# Mutational analysis of a minibinder against Drosophila acylphosphatase

The target is acylphosphatase from Drosophila.

Target sequence: MGIPDIRLLVTLDFEVYGHVQGLNLTKDTRDRCTKAGITGWVKNSKQGTIVGKMQGPKEEVDKMITWLSTEGSPGCQIDRCEVRNQGNLSRLDYKDFAIRF

Starting minibinder: MSEEELKKYPLITTRKKDGSLIYFSHKTAREYVKEALANGDEIFFYDADMNLVMRLRRGGAEEEELSQ

Predicted complex (target, then binder):
């Protein structure tokens, strides 16, 4: 008998610091999250960062955090990514992944 | 830790006492690692395949480990 097919859903808030605005990072984040089954939202902040919330399969959320922390969209200069309020979910709170303004 | 040594670890993470995480690369790591060690935070170093390969904590980790 194999391991039960349990999908661990996680939630977190993130903030990406650096030269990260004006470079399609919000669009690329939405596109990647949508393909990965991650819901939530992302926006440009007044402080010059990208902020948002991701909810989805742990593996896919981890991949997104890695990308946001090390690469981002072409031209981005990532300083760091802060993650807060991480936790587990039994169900997603959002229907899709959206860019907010 | 030297800049060349840090390049071995494309992803570095610190966990703060409040449970929040800070992710960064070797490009910005020197000051964040220094700050984390001073605060007694644990630092995790990952390779290119995202395997944990090293962790650091200041010896004793006095402030974090002594707090309830």
């Amino acid at each position: 008998m194999g391991i039960p097919d349990i999908r661990l859903l996680v939630t977190l808030d993130f903030e990406v610091y650096g030269h990260v605005q004006g470079l399609n990072l919000t669009k690329d984040t939405r596109d990647r999250c949508t393909k990965a089954g991650i819901t939530g939202w992302v926006k440009n902040s007044k402080q010059g960062t990208i902020v948002g919330k991701m909810q989805g399969p742990k593996e896919e959320v981890d991949k997104m955090i890695t990308w946001l922390s090390t690469e981002g969209s072409p031209g981005c200069q990532i300083d760091r990514c802060e993650v807060r309020n991480q936790g587990n979910l039994s169900r997603l709170d959002y229907k899709d992944f959206a860019i907010r303004f | 830790m030297s800049e060349e040594e840090l390049k071995k670890y494309p992803l570095i993470t610190t966990r703060k006492k409040d449970g929040s995480l800070i992710y960064f690369s070797h490009k910005t790591a020197r000051e964040y690692v220094k700050e984390a060690l001073a605060n007694g935070d644990e630092i995790f170093f990952y390779d290119a395949d995202m395997n944990l390969v090293m962790r650091l904590r200041r010896g004793g980790a006095e402030e974090e480990e002594l707090s309830q």

All structures and binding outcomes below come from computation, and none has been measured.

## The paired strand and its flanks

The first candidate, L11E/L21Y/Y32E, is compared with the starting design as the reference. Binder Leu11 grazes target Thr66, Ser69 and Thr70, Leu21 pairs backbone to backbone with target Val83, and Tyr32 hydrogen-bonds to and packs against target Asp79 and Arg80. The combination is likely a major setback, and no reliable complex emerges. Glu32 could be repelled by target Asp79, though either other mutation could be responsible.

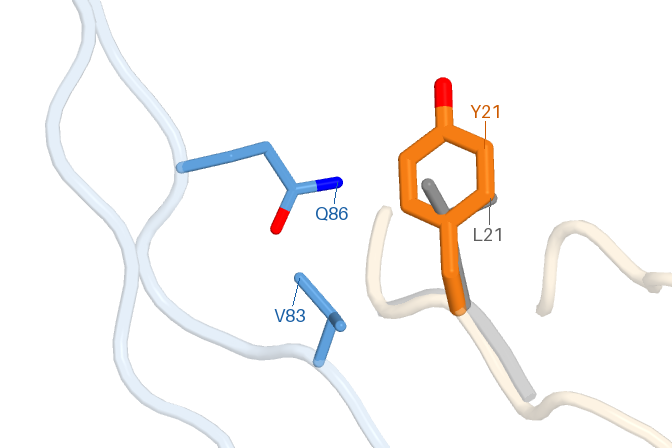
L21Y, laid onto the reference pose near target Val83 and Gln86, with the old side chain gray, the new one orange and target residues blue. The close-ups each come from a single predicted structure, whose polar contacts are dashed; a bond that most other predictions lack is treated as absent in the text.

L11I/M50G alters the same lightly engaged Leu11, along with binder Met50, which rests on target Thr66. The variant looks like neither a better nor a worse binder than the reference. Ile11 now packs against Thr66, while Gly50 makes no lasting contact. Either one contact replaces the other, or neither matters much.

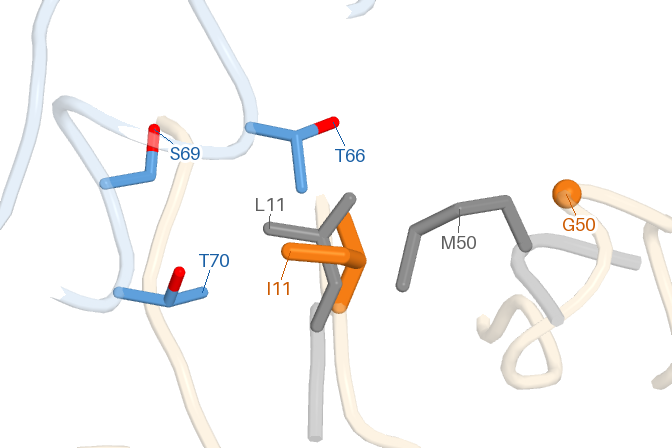
L11I/M50G with target Thr66, Ser69 and Thr70.

Y32M/M50F replaces the binder's Tyr32, at target Asp79 and Arg80, and its Met50, at target Thr66. On this prediction, binding would be about the same. Phe50 keeps the Thr66 contact, and Met32 packs on Arg80 without the tyrosine's hydrogen bonds, which therefore seem dispensable in this pairing.

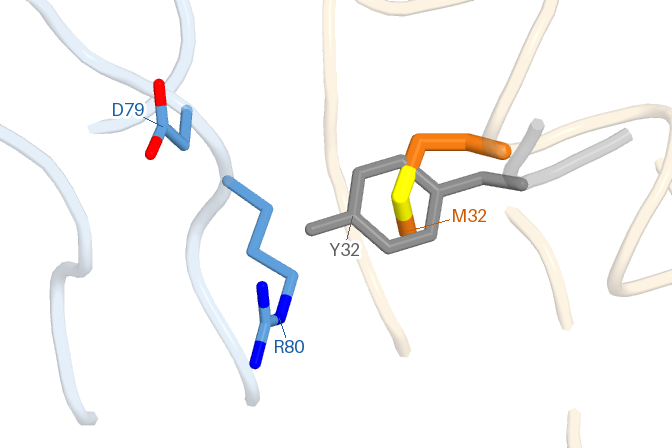
Y32M with target Asp79 and Arg80.

P10G/Y23I removes binder Pro10, which brushes target Thr70, and Tyr23, which packs against target Ile65 and Val83 and forms a backbone hydrogen bond with target Cys81. The predicted result is a loss of affinity, and the binder cannot be placed with confidence. Isoleucine may cover this hydrophobic patch less well than an aromatic ring, and glycine may loosen the binder's loop.

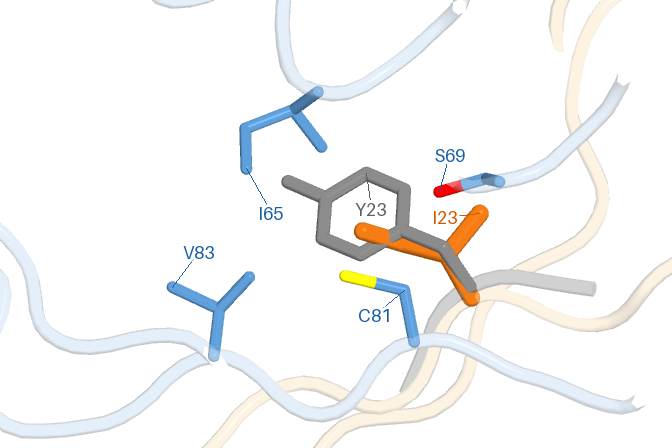
Y23I with target Ile65, Ser69, Cys81 and Val83.

## The strand side facing target Glu82 and Arg84, and the binder's second helix

S20G/I22F changes binder Ser20, in slight contact with target Val83, Arg84 and Gln86, and Ile22, which lies against target Arg80 and Glu82. For modelled binding, the pair is strongly detrimental, leaving no dependable pose. Glycine tends to destabilize strands, and a phenyl ring may fit poorly between these charged target residues.

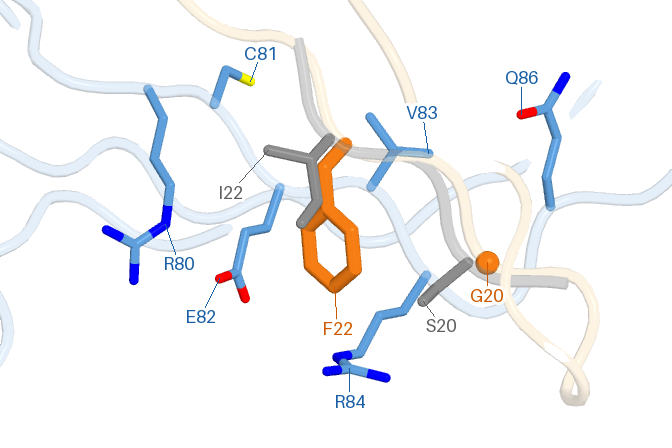
S20G/I22F with the target stretch from Arg80 to Arg84, and Gln86.

S20V/Y46F again replaces the loosely engaged binder Ser20, together with Tyr46, which has no steady contact with the target. The pair is predicted to benefit binding and becomes the reference. Val20 packs against target Arg84, while Phe46 stays off the interface. Valine favors strand geometry and can lie along the aliphatic part of an arginine, a plausible explanation, although Phe46 could contribute through the fold.

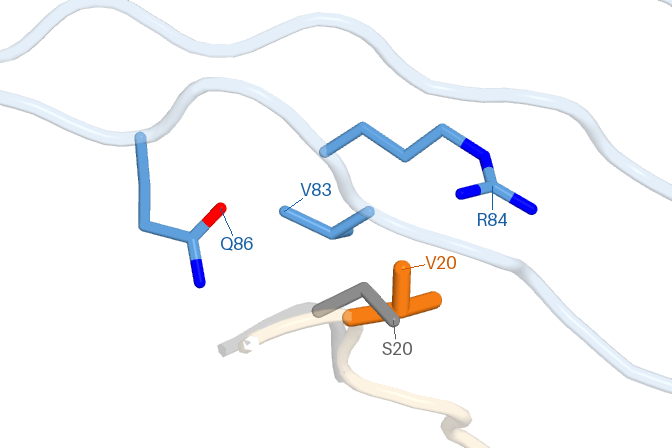
S20V with target Val83, Arg84 and Gln86.

T14I/Y32H/E63M combines two binder positions lacking target contacts, Thr14 and Glu63, with Tyr32, the partner of target Asp79 and Arg80. It is likely an improvement, and all three mutations are carried forward. His32 hydrogen-bonds to both the side chain and backbone of Asp79 and still packs on Arg80, while Ile14 and Met63 gain no contacts. The compact imidazole may suit the aspartate, but its share of the gain is not isolated.

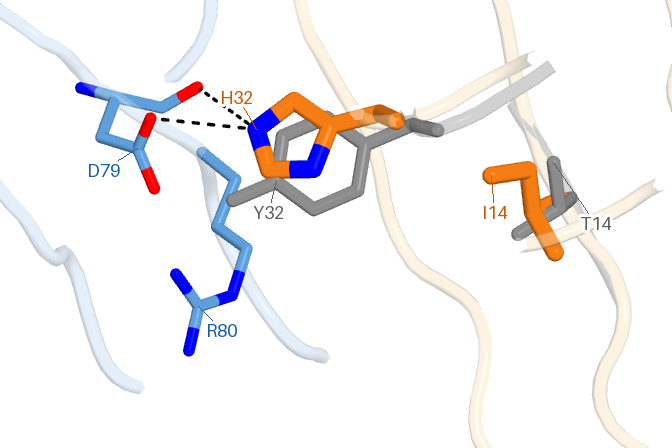
T14I/Y32H with target Asp79 and Arg80.

## The strand pairing and the patch at target Ile65 and Val83

L21Y/H32D changes binder Leu21, backbone-paired with target Val83, and His32, hydrogen-bonded to target Asp79. The variant looks like a much worse binder than the reference, with no credible pose. Two neighboring aspartates could repel each other. However, both candidates with an acid at binder position 32 also carry L21Y, so charge repulsion cannot be separated from the effect of that tyrosine.

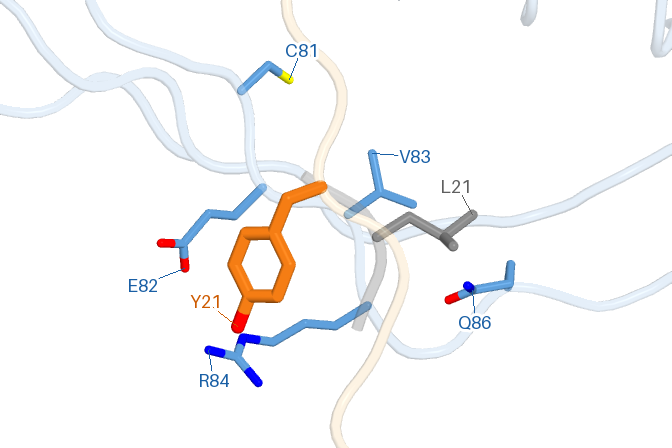
L21Y, laid onto the reference pose, with target Cys81 to Arg84 and Gln86.

F24K/K27E replaces binder Phe24, which packs against target Arg80, and Lys27, which skims target Thr70. On this prediction, binding would be far weaker, and the complex is not modelled reliably. Lysine trades a ring that can lie against arginine for a like charge, while Glu27 reverses a charge at the interface edge. Either could contribute.

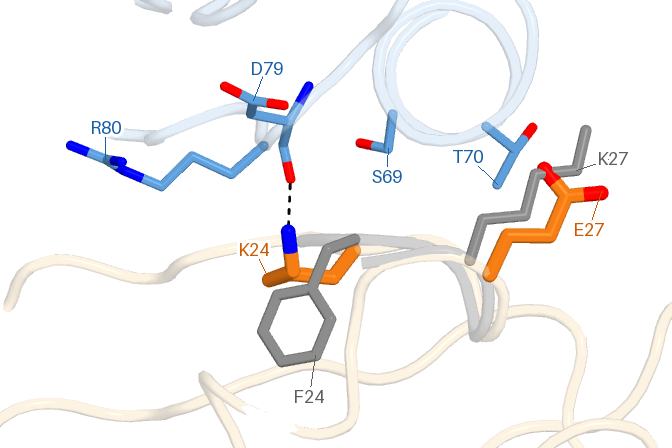
F24K/K27E with target Ser69, Thr70, Asp79 and Arg80.

D18N/Y23F/F24Y makes conservative changes to binder Asp18, which just reaches target Arg84, Tyr23, on target Ile65 and Val83, and Phe24, on target Arg80. Predicted affinity falls sharply, and no convincing pose remains. The reference contacts do not explain so large an effect. The Tyr23 hydroxyl, the charge on Asp18 or a lack of room for a hydroxyl at position 24 might matter.

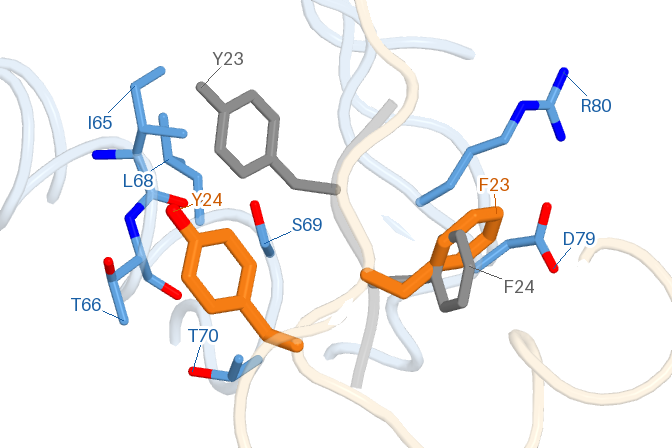
Y23F/F24Y, laid onto the reference pose, with target residues including Ile65, Ser69, Asp79 and Arg80.

G19T/Y23D alters binder Gly19, whose backbone hydrogen-bonds to target Gln86, and Tyr23 at the hydrophobic patch. As far as predicted binding goes, this is highly detrimental, and the binder has no settled placement. Aspartate would put a charge against target Ile65 and Val83, and threonine may not tolerate the backbone shape that glycine allows.

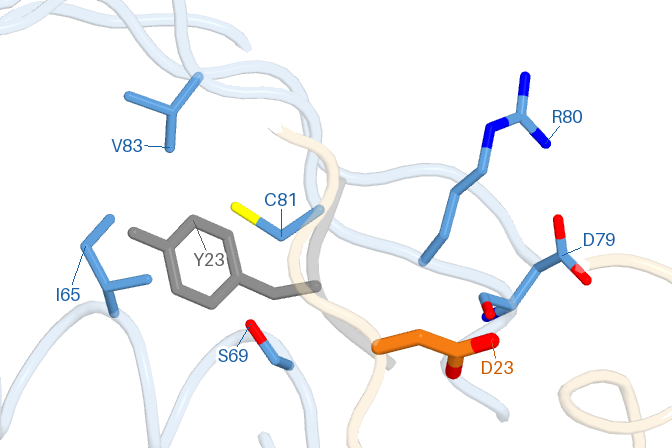
Y23D, laid onto the reference pose, with target residues including Ile65, Cys81 and Val83.

G19W/V20D/Y23H changes the binder's Gly19, Val20 and Tyr23, which contact target Gln86, Arg84 and the Ile65 and Val83 patch, respectively. In the model it appears very damaging to binding and yields no trustworthy complex. Aspartate could in principle pair with Arg84, but it is a poor strand former. Histidine is smaller and more polar than tyrosine, and tryptophan adds considerable bulk where there was none.

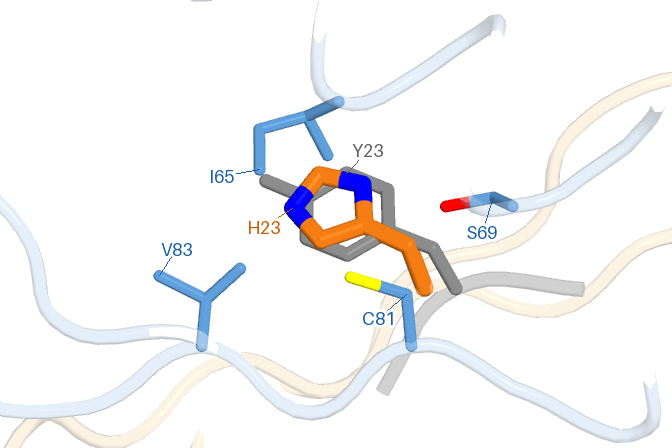
Y23H with target Ile65, Ser69, Cys81 and Val83.

Y23A/S25R replaces binder Tyr23, over target Ile65 and Val83, and Ser25, which sits against target Thr70. This is likely a severe setback, with no well-defined pose. Alanine would leave the patch largely uncovered, and arginine may be too large for the space beside the target helix.

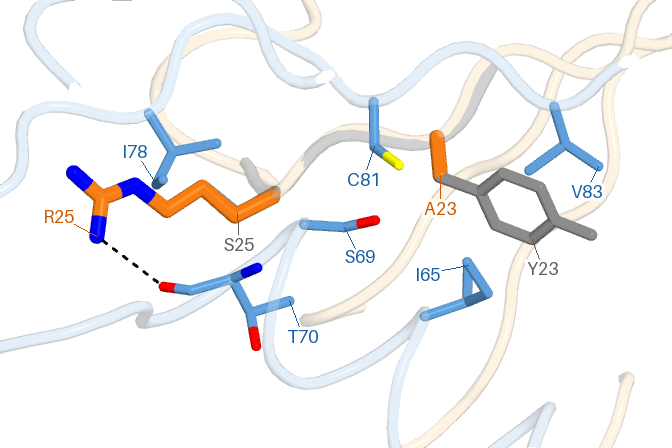
Y23A/S25R with target residues including Ile65, Thr70 and Val83.

Y23W/H32N exchanges the binder's ring on that same patch and the histidine bonded to target Asp79. The variant looks like a worse binder than the reference. Trp23 retains the packing on target Ile65 and Val83 and the backbone bond to target Cys81, whereas Asn32 only grazes Asp79. The weakened contact at position 32 may explain the decline, but Met32 was tolerated earlier without hydrogen bonds, so an imperfect tryptophan fit is also possible.

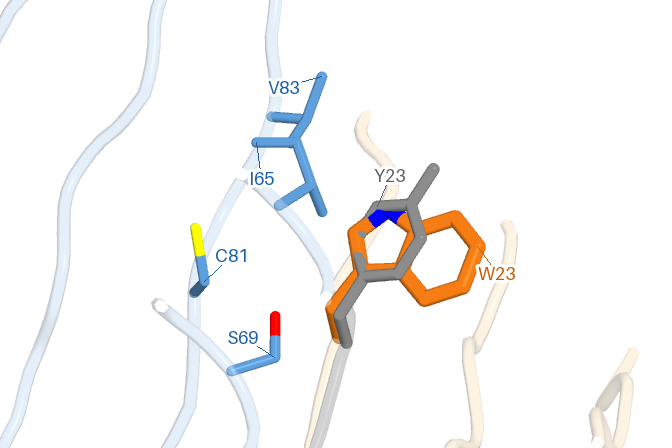
Y23W with target Ile65, Ser69, Cys81 and Val83.

## Target Arg80 and Glu82, and the periphery

I22L/F24E/K27V changes binder Ile22, against target Arg80 and Glu82, Phe24, against Arg80, and Lys27, at the edge of target Thr70. On this prediction, binding would be much weaker, and the pose becomes uncertain. Any attraction between Glu24 and Arg80 fails to rescue the combination. Loss of the phenyl ring is a possible cause, though this candidate, like F24K/K27E, also removes Lys27.

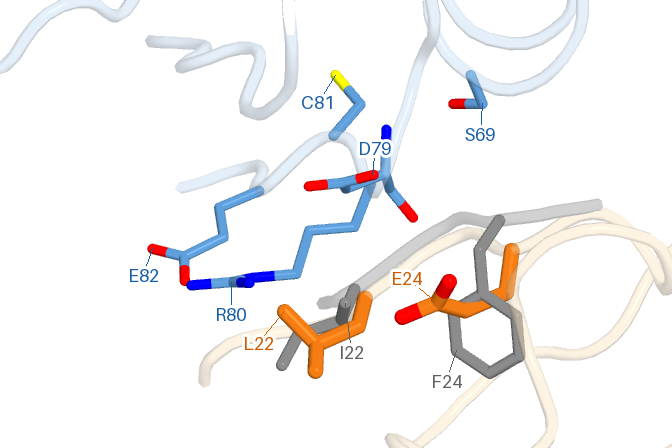
I22L/F24E with target Ser69 and Asp79 to Glu82.

I22Q/D47N replaces binder Ile22, packed on target Arg80 and Glu82, and Asp47, which makes no steady target contact. The prediction is a gain in affinity, and this candidate becomes the reference. Gln22 hydrogen-bonds to and packs against Glu82, while Asn47 remains out of contact. Binder Val20 now also touches Glu82, and Tyr23 packs on target Cys81, but His32 loses its Arg80 packing and its bond to the Asp79 backbone. An amide plausibly suits a carboxylate better than the nonpolar residues tried here, although D47N may also play a part.

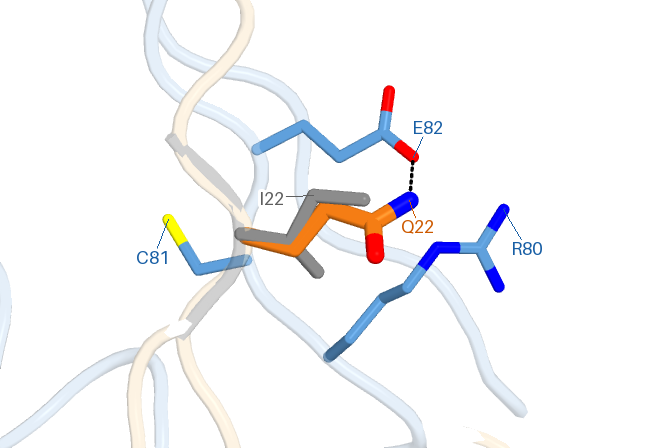
I22Q with target Arg80, Cys81 and Glu82.

I43A/D49Q changes binder Ile43 and Asp49, neither of which steadily touches the target. For computed binding, the pair is neutral and is not retained. The new residues also stay off the interface. Binder Met50 loses its contact with target Thr66, consistent with that contact being minor.

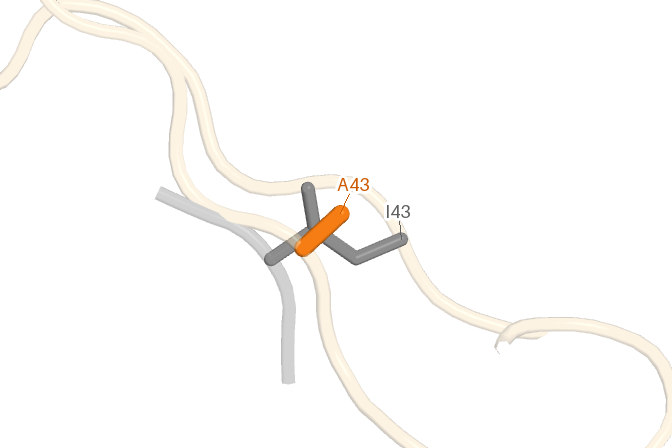
I43A, with no target residue close enough to be drawn.

L11Q/G19E/L21S alters binder Leu11, which grazes the target helix, Gly19, now only lightly touching target Val83, and Leu21, backbone-paired with Val83. It is predicted to be strongly detrimental to binding, and no reliable pose is found. Serine can make the same backbone bond as leucine, so the contacts alone do not explain the loss. The three polar replacements may instead disturb the binder structure that presents the strand.

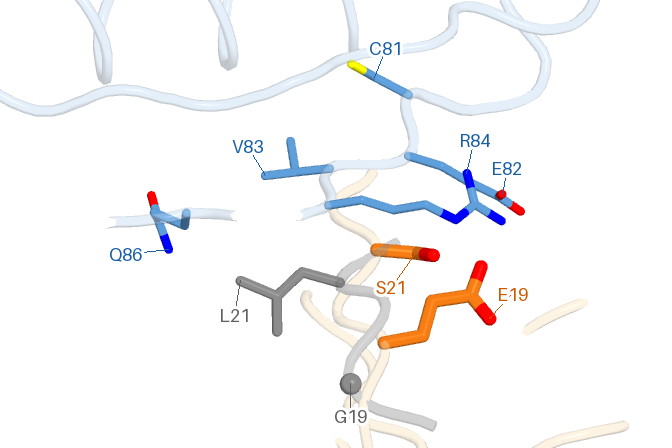
G19E/L21S, laid onto the reference pose, with target Cys81 to Arg84 and Gln86.

## The resulting interface and what the target favors

The best design carries T14I/S20V/I22Q/Y32H/Y46F/D47N/E63M. It is predicted to bind far better than the starting design, with a confidently modelled interface.

Final sequence: MSEEELKKYPLITIRKKDGVLQYFSHKTAREHVKEALANGDEIFFFNADMNLVMRLRRGGAEMEELSQ

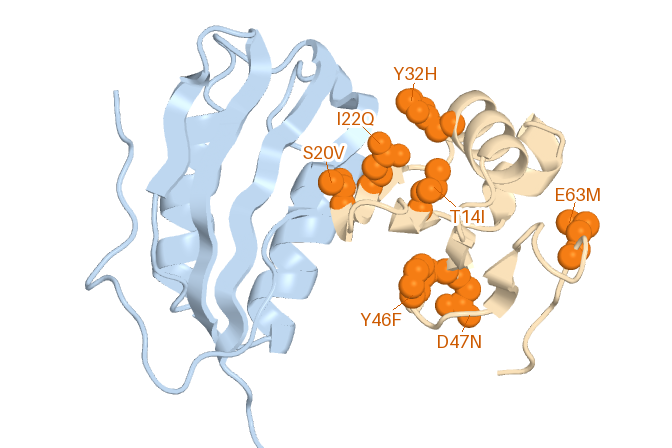
The whole final complex, with the target pale blue, the binder pale orange and side chains that differ from the start as orange spheres.

The predictions favor a binder strand paired with the target's strand, with backbone hydrogen bonds from binder Leu21 to target Val83 and from Tyr23 to target Cys81. Tyrosine is the preferred residue at position 23, covering target Ile65, Cys81 and Val83. Every candidate replacing it fares worse, and only the one with tryptophan keeps a confident pose.

On the strand's other side, the models favor a branched, strand-forming valine at binder position 20 against target Glu82 and Arg84, a hydrogen-bonding glutamine at 22 for Glu82, and phenylalanine at 24 against target Arg80. The small binder Ser25 rests on target Thr70, and Thr28 packs on target Asp79 and hydrogen-bonds to its backbone.

The flanks seem more permissive. Binder position 50, at target Thr66, accepts methionine, phenylalanine or glycine in the combinations tried. Position 32 accommodates tyrosine, methionine or histidine, and His32 is not among the main contacts of the final model.

The predictions argue against replacing binder Gly19, Leu21, Tyr23, Phe24 or Lys27, and against glycine or aspartate at 20, arginine at 25, polar residues at 11 and acids at 32. Because every candidate combines mutations, these preferences are inferences from groups of changes, and no single mutation's effect is established.